Biochemist: Which surface of the YjbR protein does this minibinder cover?

Structural biologist: A patch of loops, strands and a short helix, mixing aromatic and charged side chains. Everything I say about binding comes from computed structures, not measurements.

Biochemist: The target sequence is: MTSPGDVPSELLDRLRPICLALPEAYEEPAWVGVRWRIRQRTFAHVLTVDPDHQMAYARAAGTDEPVCVLTFRSPVDEVHALVAQGDPFFKPDWGADVLGMVVEEATDWDEVGELLTESYCLLAPKKLMAQVAAPAEQPAPGRPARA

The starting binder, with two helices, is: PSPEFRRALAAMLRDFEQLLRRLLASGASPEEIVESLARFLRANMDPFYITFDDEAEALEEEEEQ

Here is the predicted structure of the unmutated complex.
């Protein structure tokens, strides 16, 4: 019998490279599951929902059985758009900019990477956010093309 | 406290009452009841920490000045 909130190692192996690549991000155990934080703010939290004791998660995710979920932050207009898409997204009811997602091995981890990077950038100090924007998406024009 | 926090707290209190009613109706022992309520409280703190982070302080100003 697994403890409530235990997360399969395969999912952690997907999430750790994404979260820990972000400047000064760190991992710690949550009360249930694992969370990744910048300063004193949590930008990603993964857990296996225990429907018998986590009725708010179970209700939000629409499940009466254990599932692994990832919660994170998103701009409110994007929250509305993603919730309107439906599965795997769901809306936790404890924060206007909090979004949830059911995760599994077949999850689109590139999409998760984009979502978690955005979550981090909503919460991080400006100087750290600037480091993410600079290295992540700027091919330099005029790079030597020939080796 | 924010309206979001008050709503989440009220929802948690309703879930807490529902769990307690189920435990009593099932004939759970006092030990089982206390253990389940303790697990419930632990399992339901994490959503509130996101709210606390937003309300407690702006983190960008806590780096060394």
């Amino acid at each position: 019998m697994t403890s409530p909130g235990d997360v399969p190692s395969e999912l952690l192996d997907r999430l750790r490279p994404i979260c820990l690549a972000l400047p000064e991000a760190y991992e710690e155990p949550a009360w249930v599951g694992v969370r990744w934080r910048i300063r004193q703010r949590t930008f990603a939290h993964v857990l296996t929902v225990d429907p018998d004791h986590q009725m708010a998660y179970a209700r939000a995710a629409g499940t009466d059985e254990p599932v692994c979920v990832l919660t994170f932050r998103s701009p409110v207009d994007e929250v509305h758009a993603l919730v309107a898409q439906g599965d795997p997204f769901f809306k936790p009811d404890w924060g206007a900019d909090v979004l949830g997602m059911v995760v599994e091995e077949a999850t689109d981890w590139d999409e998760v990477g984009e979502l978690l990077t955005e979550s981090y950038c909503l919460l991080a100090p400006k100087k750290l956010m600037a480091q993410v924007a600079a290295p992540a998406e700027q091919p330099a024009p005029g790079r030597p093309a020939r080796a | 406290p924010s309206p979001e926090f008050r709503r989440a707290l009220a929802a948690m209190l309703r879930d807490f009452e529902q769990l307690l009613r189920r435990l009593l109706a099932s004939g759970a022992s006092p030990e089982e009841i206390v253990e389940s309520l303790a697990r419930f409280l632990r399992a339901n703190m994490d959503p509130f920490y996101i709210t606390f982070d937003d309300e407690a302080e702006a983190l960008e100003e806590e780096e060394e000045q």

How would binding shift if the binder took on D15Y+L19S?

Structural biologist: It would likely weaken. The binder's Asp15, on the first helix, lies against the target's Met55 and forms a salt bridge with Arg59, while Leu19 only grazes that region. The variant cannot be placed reliably. Tyrosine gives up the charge and serine the hydrophobic bulk, and either could matter.

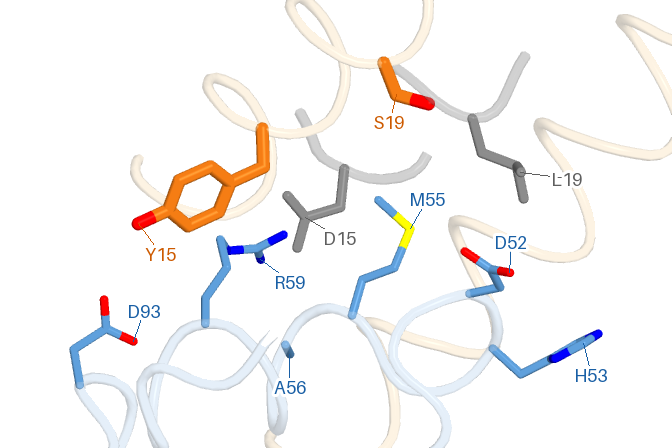
D15Y+L19S near the target's His53, Met55 and Arg59, with old side chains gray, new ones orange and target residues blue. Only one of the repeated predictions is pictured each time, with dashes for its possible hydrogen bonds; the text goes by what most predictions agree on, which may be fewer bonds.

Biochemist: Is R42Y+M45F likely to gain or lose affinity?

Structural biologist: Likely to lose it. The binder's Arg42 and Met45, on the second helix, both rest against the target's Trp31. With aromatics there, no dependable binding mode emerges. Flexible chains may fit around the indole better than rigid rings.

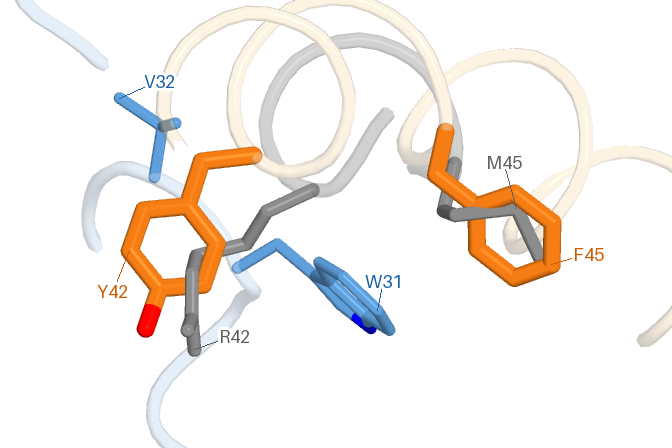
R42Y+M45F beside the target's Trp31 and Val32.

Biochemist: How do you rate E4F+D15A for affinity?

Structural biologist: Negative, most likely. The binder's Glu4 has no stable contact to lose, but alanine at 15 cannot pair with the target's Arg59. The variant's placement is uncertain, so I cannot judge the phenylalanine separately.

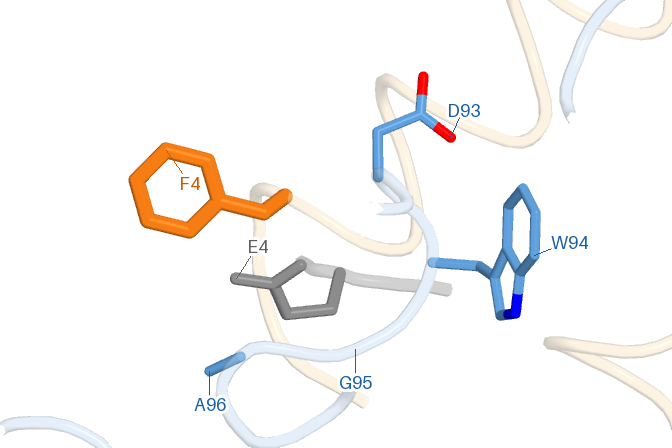
E4F near the target's Trp94, Gly95 and Ala96, with the variant laid onto the earlier design's pose.

Biochemist: Is binding impaired by D15N+L19F?

Structural biologist: Yes, it is predicted to be, again without a trustworthy complex. Asparagine keeps the size of the binder's Asp15 but drops its charge, and phenylalanine adds bulk at 19. Each variant lacking Asp15 fares worse, which suggests its bridge to the target's Arg59 matters, though each carries another substitution.

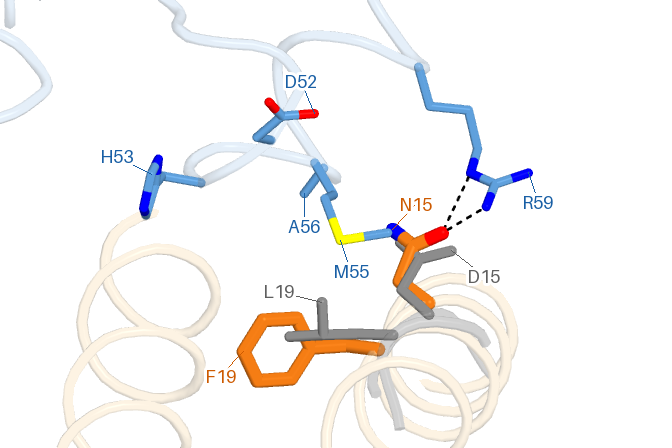
D15N+L19F near the target's His53, Met55 and Arg59.

Biochemist: What would S36Q+D46M do to binding?

Structural biologist: Probably weaken it. The binder's Ser36 just brushes the target's His53, whereas Asp46 hydrogen-bonds to the backbone of Trp31 and Val32 and sits against Trp31 and His45. Methionine cannot reproduce those bonds and may fit poorly, but the variant's position is too uncertain to assign a cause.

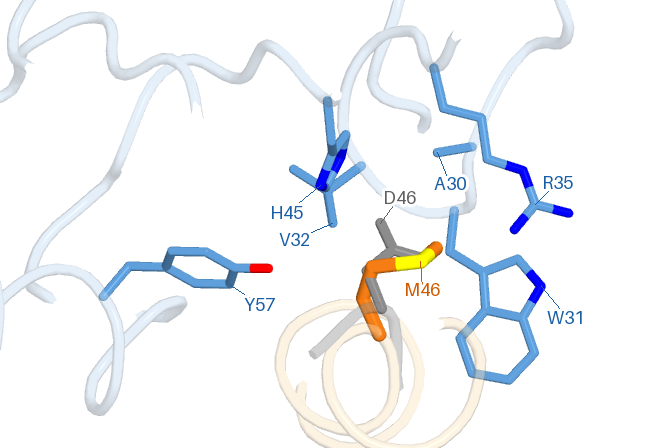
D46M near the target's Trp31, Val32 and His45.

Biochemist: Would E4M+E63S gain or lose affinity?

Structural biologist: It is predicted to gain a great deal, and becomes the reference, the best design so far, on which the next variants are built. Where Glu4 had no lasting contact, the binder's Met4 lies across the target's Trp94, Gly95 and Ala96. A flexible hydrophobic chain plausibly suits that loop. Position 63 makes no steady contact either way, but also sheds a negative charge and may contribute.

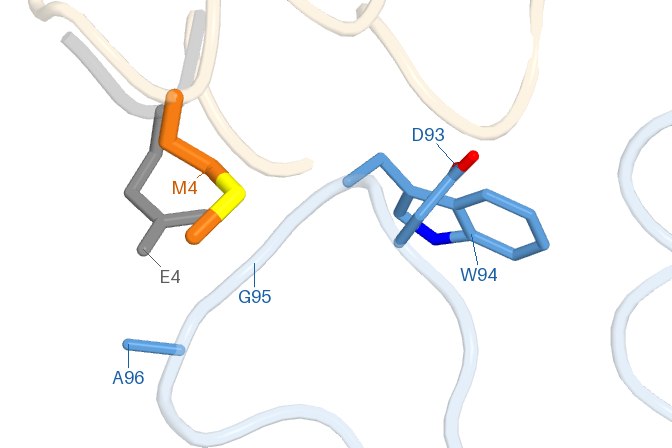
E4M beside the target's Trp94, Gly95 and Ala96.

Biochemist: Is I50N positive, negative or null for affinity?

Structural biologist: Strongly negative, most likely. In the reference, the binder's Ile50 nestles against the target's Thr42 on a strand. With asparagine alone changed, the complex is no longer well defined. I infer that this spot needs a nonpolar side chain, since burying an amide without partners is costly.

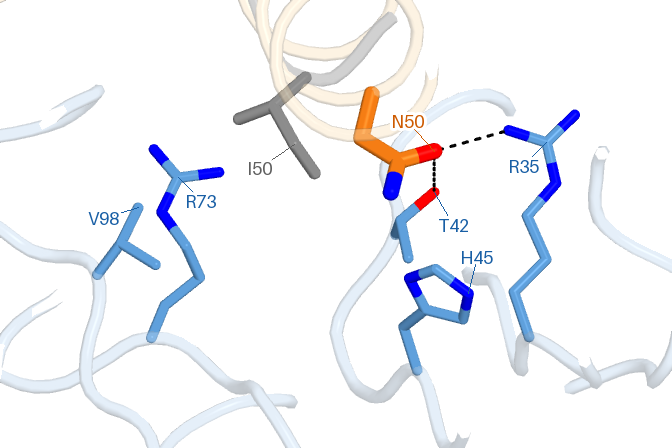
I50N near the target's Thr42, His45 and Val98.

Biochemist: Does F40Q+N44F impair binding?

Structural biologist: Yes, in the prediction. The binder's Phe40 covers the target's His53 and Met55, and Asn44 hydrogen-bonds to the His53 backbone. Gln40 still touches Met55 and bonds to its backbone, but Phe44 finds no regular partner. The new bond apparently cannot make up for losing both holds on His53.

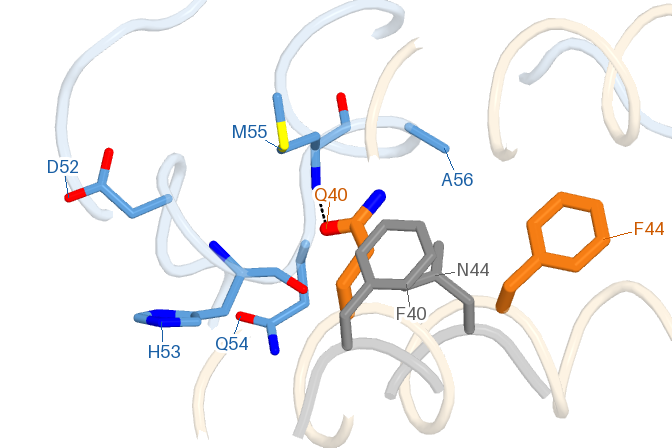
F40Q+N44F near the target's His53 and Met55.

Biochemist: How would binding respond to R39Q+A43M?

Structural biologist: It would likely weaken sharply. The binder's Arg39 leans on the target's His53, and Ala43 on Gln54. The variant has no convincing docked position. Methionine may be too large where alanine already touches, although shortening and neutralizing residue 39 could also hurt.

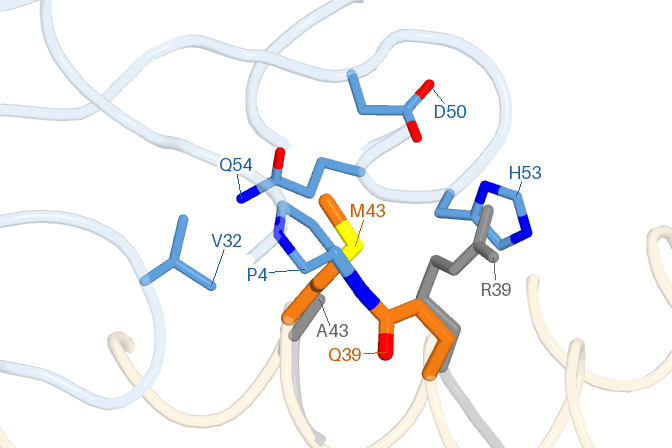
R39Q+A43M near the target's Asp50, His53 and Gln54.

Biochemist: Should I expect P47I+D53E to gain or lose affinity?

Structural biologist: Expect a gain; it becomes the reference. The binder's Ile47 meets the target's Tyr57 and Trp94, as proline did. Glu53 keeps aspartate's contact with Gln40 and salt bridge to Arg37, and now also reaches Arg41 and hydrogen-bonds to the side chain and backbone of Thr42. The binder's Ala8 loses touch with Trp94. Glutamate's extra reach is a plausible explanation, but removing a helix proline could help too.

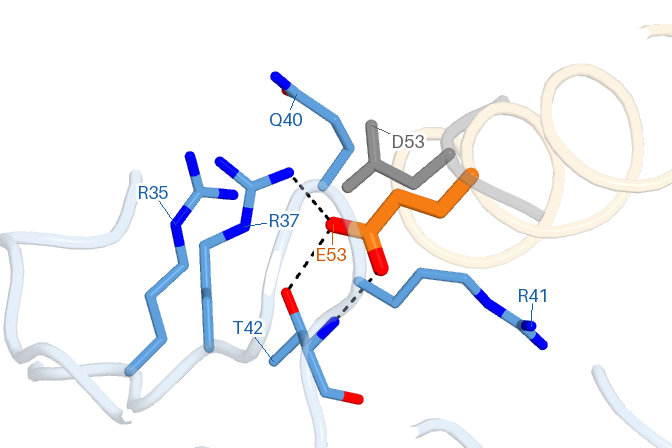
D53E beside the target's Arg37, Gln40, Arg41 and Thr42.

Biochemist: What is your rating of A43P+D46Q?

Structural biologist: Very negative for affinity, most likely. The binder's Pro43 touches the target's Val32 and Tyr57 as well as Gln54. Gln46, however, keeps only His45, losing aspartate's hold on Trp31 and Val32, and the binder's Glu53 sits less closely against Thr42. Proline may crowd the interface or bend the helix, and glutamine may be too long.

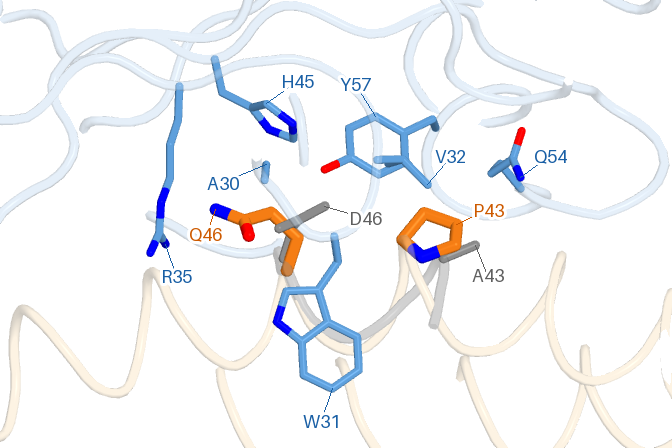
A43P+D46Q near the target's Trp31, Val32, His45 and Gln54.

Biochemist: Is binding harmed by A43G?

Structural biologist: Not at all; it is predicted to improve, giving a new reference. Ala43 pressed on the target's Gln54, whereas glycine only skims Val32, Gln54 and Tyr57. Removing the methyl group may let the helix settle closer, consistent with the poorer variants carrying methionine or proline here.

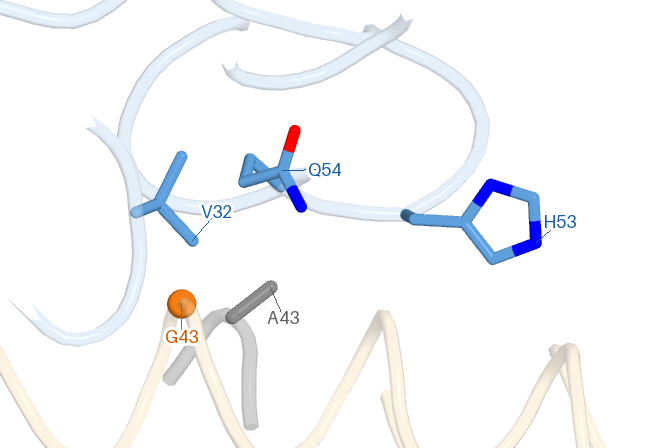
A43G near the target's Val32, His53 and Gln54.

Biochemist: How would A8V+T51V shift binding?

Structural biologist: It would probably strengthen, and this is now the reference. The binder's Ala8, by now back against the target's Trp94, gives way to a valine that touches it only lightly, as both Thr51 and Val51 do. Elsewhere, the binder's Arg7 gains a salt bridge to Asp93 and Ile50 gains contact with Thr42 and Trp94, while Met4 leaves Gly95. The valines' own contacts don't explain the gain, so a small repositioning may be involved.

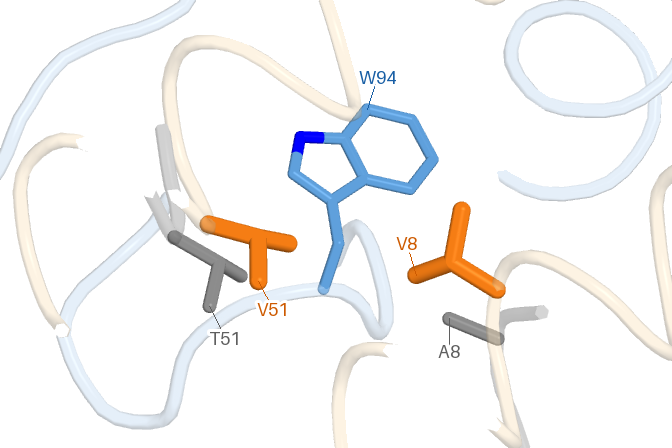
A8V+T51V beside the target's Trp94.

Biochemist: Is R7N likely to gain or lose affinity?

Structural biologist: Likely neither, so the reference stands. The binder's Asn7 gives up arginine's contact and salt bridge with the target's Asp93, while Val8 settles against Trp94. The bridge appears dispensable, perhaps because water competes for those charges.

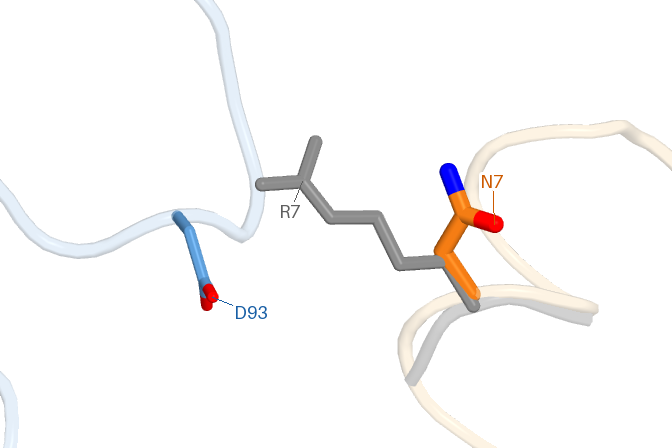
R7N near the target's Asp93.

Biochemist: Where does S36H+D46P fall: positive, negative or null?

Structural biologist: Null for affinity, most likely, and it is not carried forward. The binder's His36 keeps the hydrogen bond that Ser36 now makes to the target's His53, and also lies against it. Pro46 loses the bonds to the Trp31 and Val32 backbone but stays against Trp31 and His45. The binder's Arg39 picks up the target's Pro4, Phe40 picks up His53, and the Gly43 backbone bonds to Gln54. These gains may offset the loss, or compactness at 46 may matter more than hydrogen bonding.

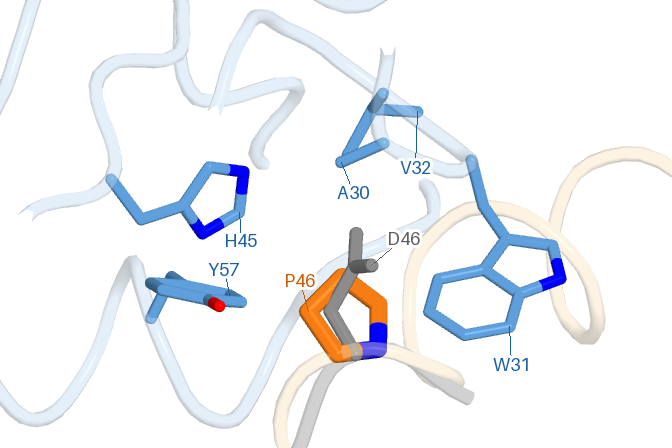
D46P beside the target's Trp31, Val32 and His45.

Biochemist: Is binding impaired by R7H+E53Y?

Structural biologist: Yes, it is expected to be, so the reference stays. The binder's His7 trades the salt bridge to the target's Asp93 for a hydrogen bond. Tyr53 bonds only to Gln40, abandoning Arg37, Arg41 and Thr42, and the binder's Asp54 and Glu57 lose their bridges to Arg41. Added contacts from Met4, Val8 and Leu19, and relief of the like-charge approach between Asp54 and the target's Asp97, do not compensate. Since position 7 tolerates asparagine, I suspect the tyrosine.

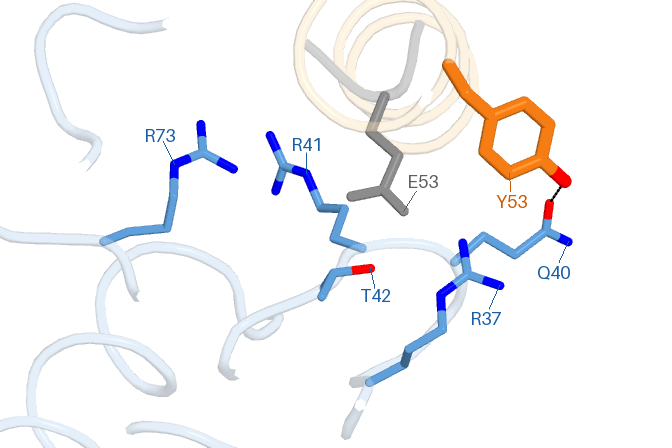
E53Y near the target's Arg37, Gln40, Arg41 and Thr42.

Biochemist: Which design is best overall?

Structural biologist: The one carrying E4M+A8V+A43G+P47I+T51V+D53E+E63S, predicted to bind far better than the start, with a confidently modelled interface.

Its sequence is: PSPMFRRVLAAMLRDFEQLLRRLLASGASPEEIVESLARFLRGNMDIFYIVFEDEAEALEEESEQ

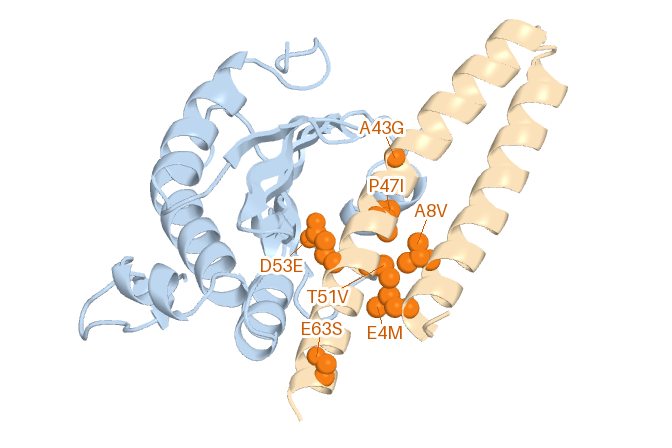
The final complex, with the target pale blue, the binder pale orange and side chains that differ from the start as orange spheres.

Biochemist: What does this target want from a binder?

Structural biologist: The predictions favor nonpolar side chains around the target's Trp94: the binder's Met4, Ile47 and Ile50, with valines nearby at 8 and 51. They favor acids facing the target's arginines: Asp15 for Arg59, Glu53 for Arg37, Asp54 for Arg41 and Arg73, and Glu57 for Arg41. The best design also keeps Phe40 on the target's Met55, and flexible Arg42 and Met45 with compact Asp46 on Trp31. Position 43 does best as glycine, while Arg7 is optional.

The clearest thing to avoid is a polar residue such as asparagine at 50. Paired substitutions also argue, less directly, against neutralizing 15, bulk at 43, long chains at 46, aromatics at 42 and 45 together, and tyrosine at 53.